Researcher: The target is a type II toxin-antitoxin system VapC family toxin from Deinococcus.

Target sequence: MIVLDASALLTYFFGEPGADQVEKRLPGSVMHTVNYAEVLSKLAERGLAPKAAEHQLEQAGLSQVIRIDAGTSADALAVARLRPLTRAAGLSLGDRYCLALADRLGVAAATTDRSWGTLDLGIPVEVLR

Starting minibinder sequence: NEELIKLVRQLLKLFKKLEKAKKSGGLNIELAIKFMRQFAKILRKILKAIEEERNSSGSSDEDDEFSDDDSSGSASALISRFLEYYSNR

Modelled complex:
């Protein structure tokens, strides 16, 4: 089990470098609802209305492959604690929700962003490239 | 617009295959990944076609924001309407 950030799932859908590595991690993976919102938002920027994007992903069997975690209020506290520790690396709010979820589940976070590899947070990180 | 209609038909065909696999109880994780892979290929083509339509439509690139045309001719709107129709059956 691994937690995916938005960059990983987008890399997979766009067929960018790292897509094959992401595909190997998809079975039984988890994504925070905030990161899922980022994915839908990026598709909307590309011109695919969010309702259509969500429908297509569900019809393509997303829920059979990836579990979307609704999150908890405890995630907000974990995200806030991560802010000073990740500021220099430039991690977004959404990136911190991904890390918070990985910590809560006791599993690694997966990303295609190499800057995550420099973090020393006590949360395992896999850079998929 | 002919390319987008063709792509939407391919997408609907894929969704029907997946629905049939769900009903037969034959949808395992390996098959679900294969469906997702096929979906990703079609999605990339749809997004490319949307972008090409937006780039070739010079009027939509204007700074004029008083026009609330809702992009009624946009490929995204067409795709959304077809998918909503299919999902409501």
């Amino acid at each position: 089990m691994i937690v995916l950030d938005a960059s990983a799932l987008l890399t997979y859908f766009f067929g960018e470098p790292g897509a094959d590595q992401v595909e190997k991690r998809l079975p039984g993976s988890v994504m925070h609802t905030v990161n899922y919102a980022e994915v839908l938002s990026k598709l909307a920027e590309r011109g695919l209305a969010p309702k259509a994007a969500e429908h297509q992903l569900e019809q393509a069997g997303l829920s059979q492959v990836i579990r979307i975690d609704a999150g908890t209020s405890a995630d907000a506290l974990a995200v806030a604690r991560l802010r000073p520790l990740t500021r220099a690396a430039g991690l977004s709010l959404g990136d911190r929700y991904c890390l918070a979820l990985a910590d809560r589940l006791g599993v690694a976070a997966a990303t295609t962003d190499r800057s995550w590899g420099t973090l020393d947070l006590g949360i395992p990180v896999e850079v998929l490239r | 617009n002919e390319e987008l209609i063709k792509l939407v038909r391919q997408l609907l065909k894929l969704f029907k295959k997946l629905e049939k696999a769900k009903k037969s109880g034959g949808l395992n994780i390996e098959l679900a990944i294969k469906f997702m892979r096929q979906f990703a290929k079609i999605l990339r083509k749809i997004l490319k076609a949307i972008e090409e339509e937006r780039n070739s439509s010079g009027s939509s690139d204007e700074d004029d924001e008083f026009s609330d045309d809702d992009s009624s001719g946009s490929a995204s709107a067409l795709i959304s309407r077809f998918l909503e129709y299919y999902s409501n059956r």

Modeller: Every structure and outcome here comes from computational prediction, not from measurement.

Researcher: The first trial is A40R/L43M/I50L, in the binder's second helix. Ala40 and Leu43 rest against target Phe13, and Ile50 against target Gly47. Is the variant predicted to bind more strongly or more weakly than the parent, our best design so far?

Modeller: More weakly, so the starting design stays. The variant cannot be placed reliably on the target, leaving no new contacts to read. Arginine may be too bulky for alanine's spot beside Phe13, but any of the three mutations could be responsible.

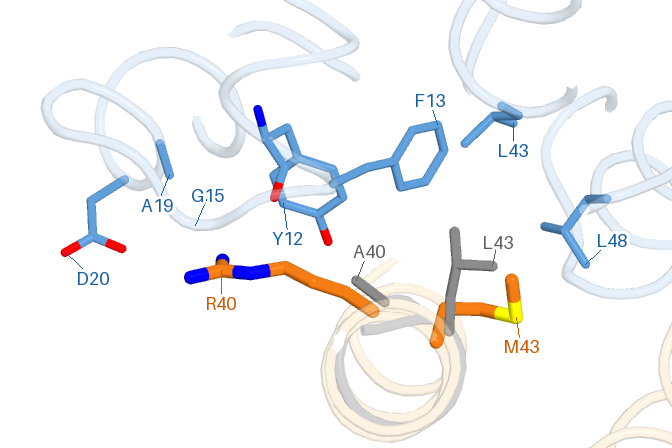
Binder mutations A40R and L43M near target Tyr12 and Phe13, with old side chains gray, new ones orange and target residues blue. The close-ups each come from a single predicted structure, whose polar contacts are dashed; the description keeps to bonds found in a majority of the models.

Researcher: Next is R37Q/I79L. Arg37, in helix 2, forms a salt bridge with target Glu23 and a backbone hydrogen bond with target Tyr12. Ile79, in helix 3, grazes target Gln56. Would this be a gain or a loss?

Modeller: A predicted loss, and the docking becomes uncertain. Neutral glutamine cannot form the salt bridge, which is a plausible cause, though I79L may contribute.

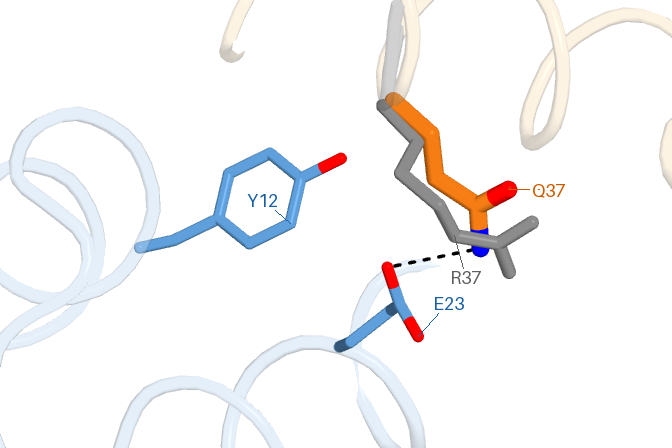
Binder mutation R37Q with target Tyr12 and Glu23.

Researcher: Leu47, in helix 2, lies against target Phe14. Give me a call on L47Y: keep, cut, or indifferent?

Modeller: Cut; predicted binding worsens, and no dependable binding mode emerges. This mutation comes alone, so the effect is its own. Tyrosine's rigid ring and polar hydroxyl probably fit poorly where a smaller aliphatic side chain meets Phe14.

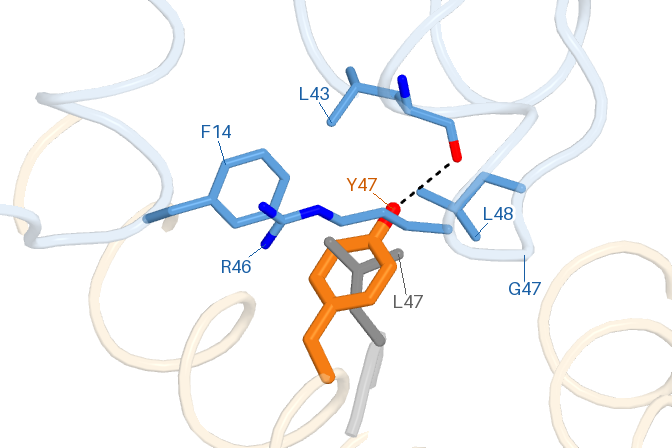
Binder mutation L47Y with target Phe14, Arg46 and Leu48.

Researcher: Phe15, in helix 1, covers target Gln56, Gln59 and Ala60, while Ile50 still meets target Gly47. Briefly: F15W/I50V and binding?

Modeller: The pair impairs it in the prediction, and the binder's position is unresolved. Tryptophan could overfill the space at 15, or the shorter valine could lose touch with Gly47. This trial cannot separate them.

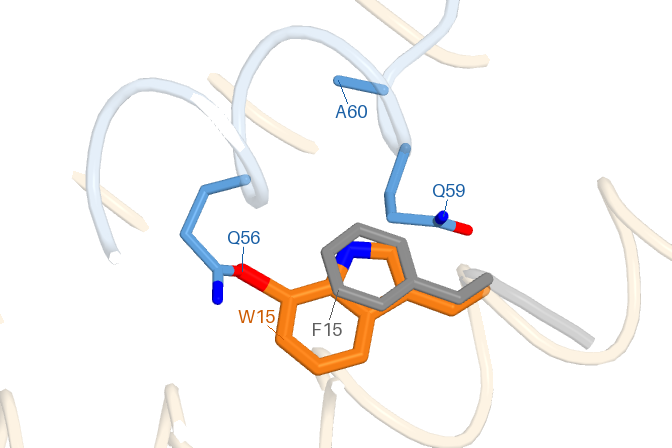
Binder mutation F15W with target Gln56, Gln59 and Ala60.

Researcher: Now M36L/S87Q. Met36, in helix 2, sits among target Tyr12, Phe13 and Leu62. Ser87, in helix 3, touches target His55. Stronger or weaker than the parent?

Modeller: Stronger, as modelled, and this becomes the parent. Leu36 keeps methionine's partners and adds target Ala60 and Val65. Gln87 stays against His55, and binder Leu47 picks up target Arg46. Branched leucine may fill this hydrophobic patch well, and glutamine has more reach than serine, but neither can claim the improvement alone.

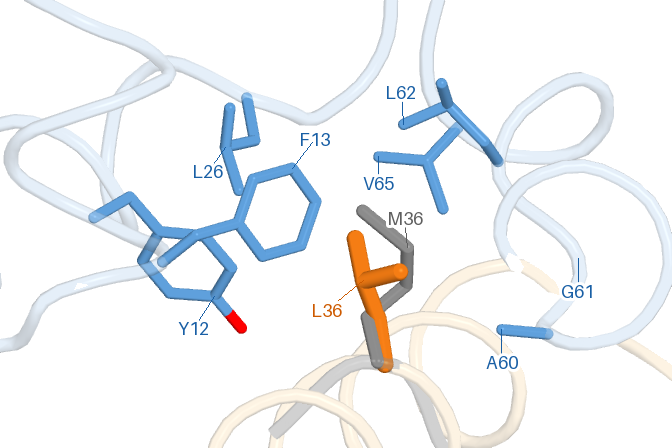
Binder mutation M36L among target Tyr12, Phe13, Ala60, Leu62 and Val65.

Researcher: Early in helix 2, Ile29 contacts target Pro27 and Val65. Ile33 contacts those along with target Glu23 and Leu26. Would I29W/I33M be a gain or a loss?

Modeller: A computed loss. Trp29 trades Val65 for target Gly28 and a hydrogen bond to the backbone of target Gln64, while Met33 keeps the same neighbours. Further along, binder Arg37 loses its bond to target Tyr12, Ala40 slides from target Phe13 to Tyr12, and Ile50 leaves target Gly47. The replacements may nudge the whole helix out of place, costing more than the new bond returns.

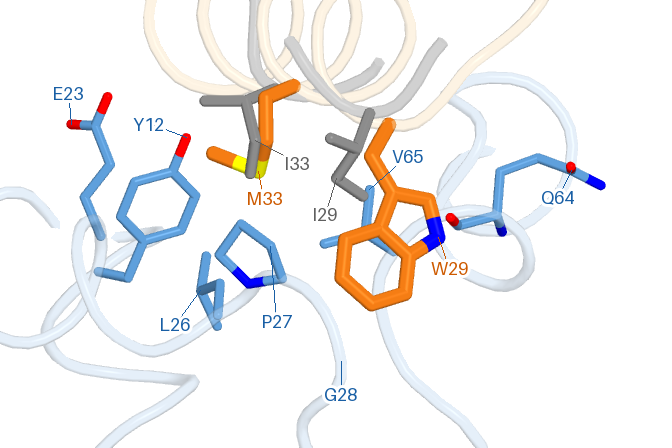
Binder mutations I29W and I33M with target Glu23, Leu26, Pro27, Gln64 and Val65.

Researcher: Leu11, in helix 1, leans on target Gln56. Your call on L11Q: keep, cut, or indifferent?

Modeller: Keep; predicted binding improves, so Gln11 goes forward. It preserves the contact with Gln56 and adds a hydrogen bond to it. Leucine offers that polar side chain only a nonpolar surface, whereas glutamine can pair amide with amide, which likely explains the gain.

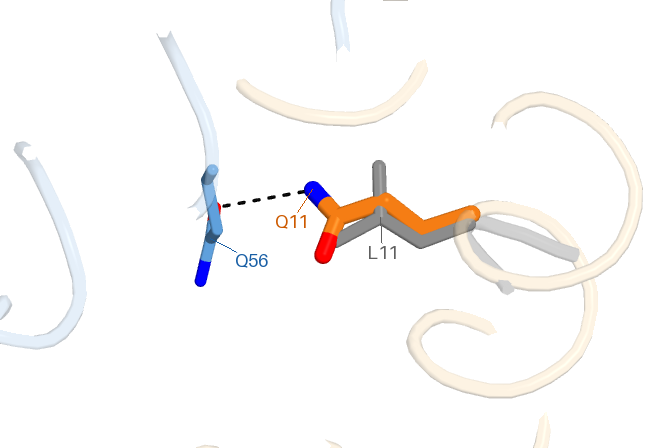
Binder mutation L11Q beside target Gln56.

Researcher: In helix 3, Ser76 hydrogen-bonds to the backbone of target Ala49, and Leu83 touches target His55. Briefly: S76A/L83M and binding?

Modeller: No real effect is predicted, and the parent stays. Ala76 gives up the hydrogen bond and only skims target Gly47. Met83 reaches target Gln56 as well as His55, and binder Ile79 gains target Leu48. The extra packing may offset the lost bond, or neither may matter much.

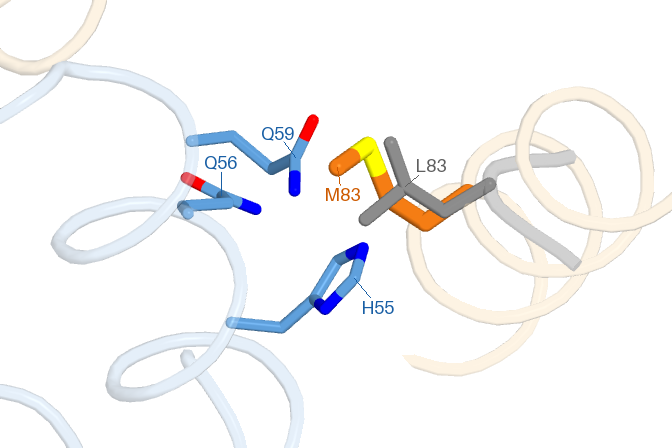
Binder mutation L83M with target His55, Gln56 and Gln59.

Researcher: L18I/F39L/I79M spans all three helices. Leu18 meets target Ala60 and Gly61. Phe39 nestles among target Phe13, Gln56, Leu57 and Ala60, and Ile79 brushes Gln56. Is this variant stronger or weaker?

Modeller: Much weaker in the prediction, and the binder shifts. Leu39 loses Phe13 and Ala60, Ile18 moves from Gly61 toward target Gln59, and Met79 has no lasting contact. Binder Lys22, Ala32 and Phe35 find new partners, but Gln11, Phe15 and Leu27 lose established ones. I suspect leucine cannot bridge the surface that the Phe39 ring spans, although that mutation is not isolated.

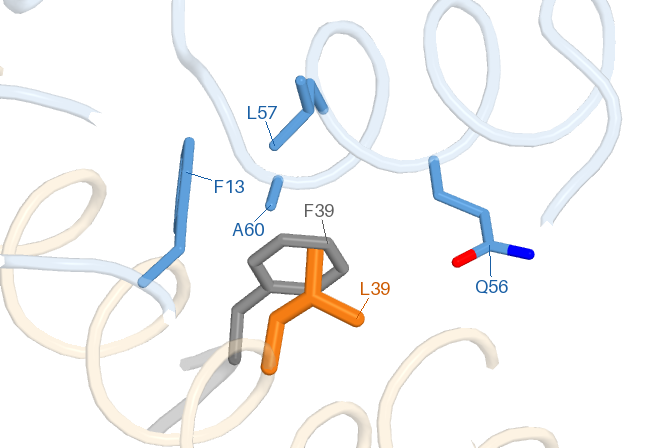
Binder mutation F39L with target Phe13, Gln56, Leu57 and Ala60.

Researcher: Would F15L alone be a gain or a loss? The parent's ring lies across target Gln56, Gln59 and Ala60.

Modeller: A large predicted loss, with no trustworthy placement of the binder. Leucine is still hydrophobic, so that property is apparently not enough. The site probably needs the broad, flat face of phenylalanine.

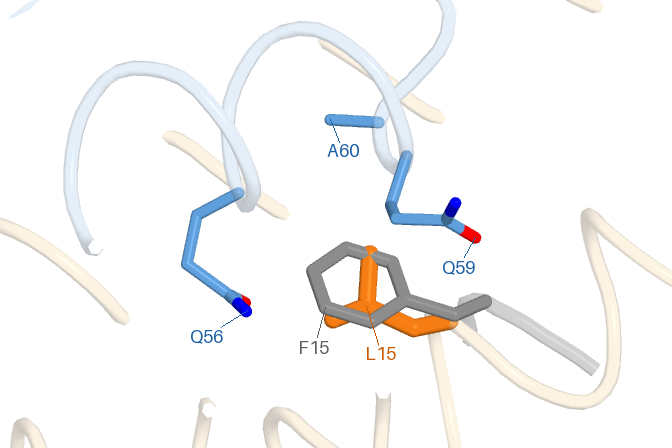
Binder mutation F15L with target Gln56, Gln59 and Ala60.

Researcher: Next, I5E/L18R/G58A. Leu18, in helix 1, rests on target Ala60 and Gly61. Neither Ile5, in the same helix, nor Gly58, in helix 2, has a steady target contact. Keep, cut, or indifferent?

Modeller: Keep; modelled binding improves, and all three enter the parent. Arg18 retains leucine's contacts and hydrogen-bonds to target Gln64. Binder Leu27 gains a backbone hydrogen bond with Gln64, and Ala32 settles against it too. Arginine's long stem can pack while its tip reaches a polar partner, making it the likeliest contributor. Glu5 and Ala58 stay off the interface but could help indirectly, since alanine favors a helix more than glycine does.

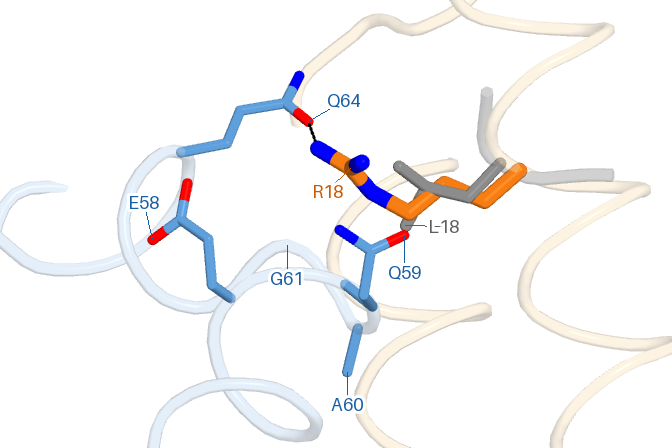
Binder mutation L18R with target Ala60, Gly61 and Gln64.

Researcher: Leu27, in the loop between helices 1 and 2, now has both side-by-side contact and that backbone bond with target Gln64. Briefly: L27H and binding?

Modeller: It impairs predicted binding, so Leu27 stays. His27 hardly reaches Gln64, and the backbone bond disappears. Binder Arg18 adds contact with target Gln59, including a bond to its backbone, without making up the difference. Leucine's fit probably holds the loop where its backbone bond can form.

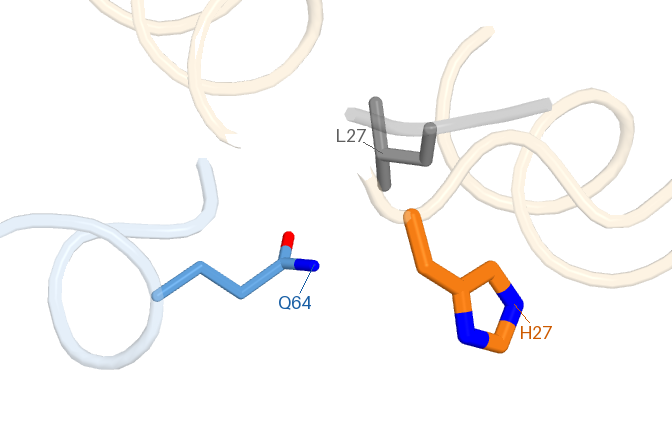
Binder mutation L27H beside target Gln64.

Researcher: Phe82, in helix 3, makes no consistent contact with the target. Is the F82R variant stronger or weaker than the parent?

Modeller: It is predicted to be stronger, and Arg82 is carried forward. Arginine makes no consistent contact either, so the contacts do not explain this result. A charged side chain might suit the binder's surface better, but that is conjecture.

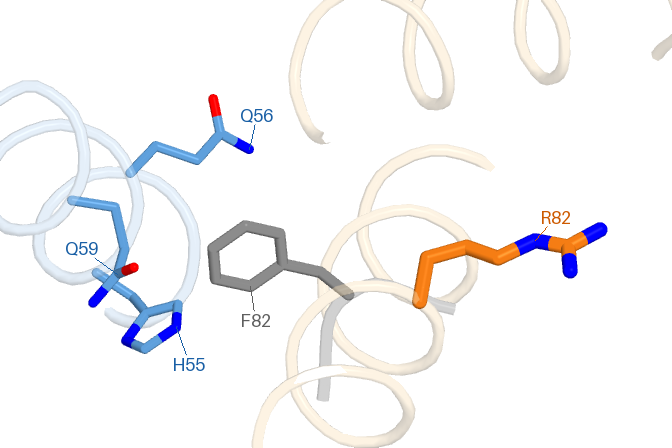
Binder mutation F82R, shown with target His55, Gln56 and Gln59.

Researcher: Now N28K/L43Q/E51A. Loop residue Asn28 lightly touches target Gln64. In helix 2, Leu43 presses on target Phe13 and Glu51 grazes target Arg46. A gain or a loss?

Modeller: A loss, by the prediction. Gln43 exchanges Phe13 for a hydrogen bond to target Gln56, Lys28 remains marginal, and Ala51 loses touch. Binder Ile33 lets go of target Leu26, Leu47 leaves Arg46, and Gln87 switches its hydrogen bond from target His55 to Gln59. Giving up hydrophobic contact with Phe13 may be the main cost, though removing the negative charge near Arg46 could also matter.

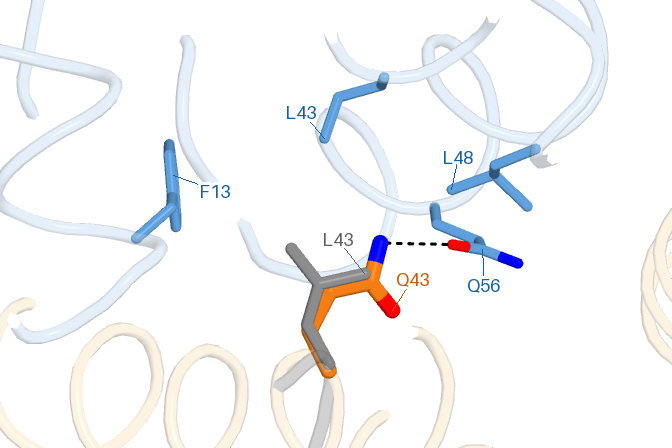
Binder mutation L43Q with target Phe13, Leu43, Leu48 and Gln56.

Researcher: F15H puts a different ring in place of the one covering target Gln56, Gln59 and Ala60. Keep, cut, or indifferent?

Modeller: Cut; computed binding worsens sharply. His15 contacts only Gln59 and hydrogen-bonds to its backbone, as binder Arg18 now does too. Those bonds apparently cannot replace coverage of Gln56 and Ala60. Taken with the leucine and tryptophan variants, this suggests the site wants a nonpolar ring of about phenylalanine's size.

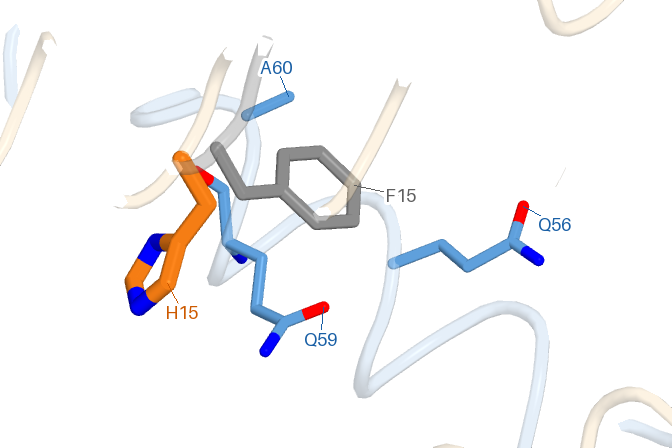
Binder mutation F15H with target Gln56, Gln59 and Ala60.

Researcher: Leu36 currently contacts target Tyr12, Phe13, Leu62 and Val65, and Leu83 contacts target His55 and Gln56. Briefly: L36M/L83F and binding?

Modeller: Essentially no effect in the model, so the parent is unchanged. Met36 swaps Val65 for target Ala60 and Gly61, binder Ile29 also loses Val65, and Phe83 keeps only His55. Both positions seem to tolerate some hydrophobic variation. That is further reason not to credit the earlier M36L/S87Q gain to leucine alone.

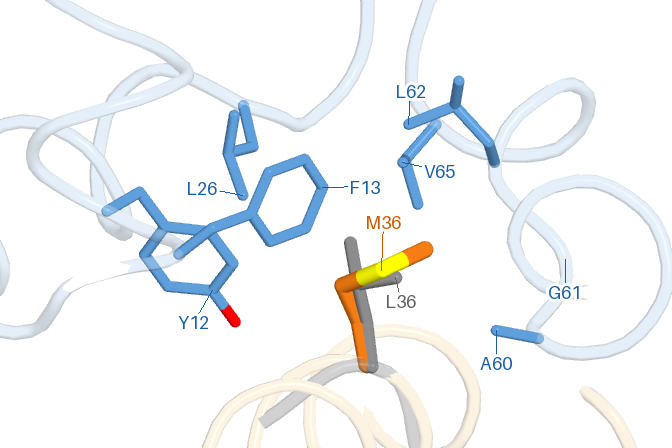
Binder mutation L36M with target Tyr12, Phe13, Ala60, Gly61, Leu62 and Val65.

Researcher: L36F/L43G changes that same Leu36, along with Leu43, which lies against target Phe13. Stronger or weaker than the parent?

Modeller: Far weaker, as predicted. Phe36 keeps target Tyr12 and reaches Leu9 and Ala60, but loses Phe13, Leu62 and Val65. Gly43 scarcely touches Phe13 or Gln56. Binder Arg18, Phe39 and Leu47 gain contacts, while Gln11 and Phe15 lose their packing against target Gln56, and Phe15 also leaves Ala60. The ring may be too bulky at 36, and glycine both leaves a cavity and loosens a helix. Either could drive the drop.

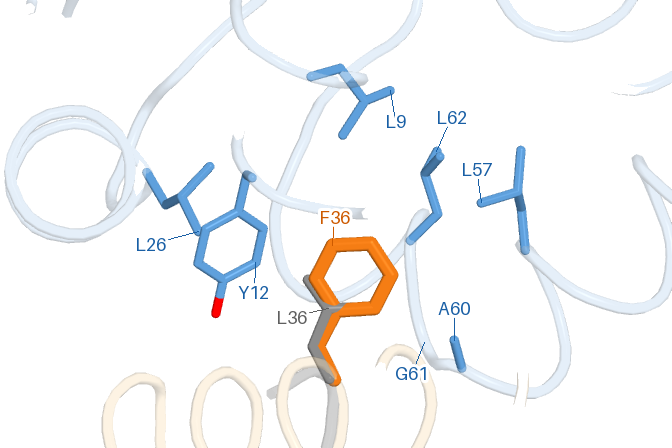
Binder mutation L36F with target Leu9, Tyr12, Ala60 and Leu62.

Researcher: Which design comes out best overall?

Modeller: The parent established by F82R, which carries I5E/L11Q/L18R/M36L/G58A/F82R/S87Q. It is predicted to bind far better than the starting design, and its interface is modelled with confidence.

Final sequence: NEELEKLVRQQLKLFKKREKAKKSGGLNIELAIKFLRQFAKILRKILKAIEEERNSSASSDEDDEFSDDDSSGSASALISRRLEYYQNR

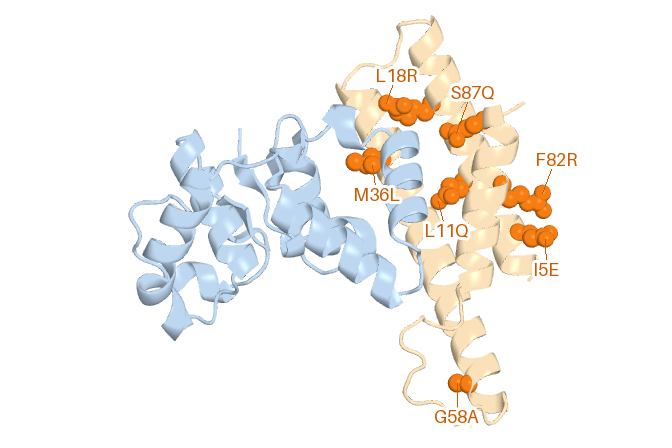
The final complex, with the target pale blue, the binder pale orange and side chains that differ from the start as orange spheres.

Researcher: What does this target want from a binder?

Modeller: The predictions favor a hydrophobic centre with well-placed polar partners around it. Binder helix 2 supplies most of that centre. Leu36 or Met36, Phe39, a small Ala40 and Leu43 gather around target Phe13, Leu47 meets target Phe14, and Ile29 and Ile33 cover target Pro27 and Val65. Much of that evidence comes from combined mutations. The clearest single preferences are phenylalanine at binder position 15, over target Gln56, Gln59 and Ala60, and leucine at 27 and 47.

Around the centre, the predictions favor Gln11 bonding to target Gln56, Arg18 reaching target Gln64, Arg37 pairing with target Glu23, and Gln87 against target His55. Only Gln11 is supported by a lone mutation. Binder Arg44 and Arg54 also bond to the target's backbone but are never varied. Position 83 appears to accept several hydrophobic side chains, and arginine is favored at 82 without a steady contact.

The predictions argue against shrinking the ring at 15, putting bulky aromatics where aliphatic side chains already fit, and trading central packing for a hydrogen bond. New polar contacts look most useful when the existing packing survives.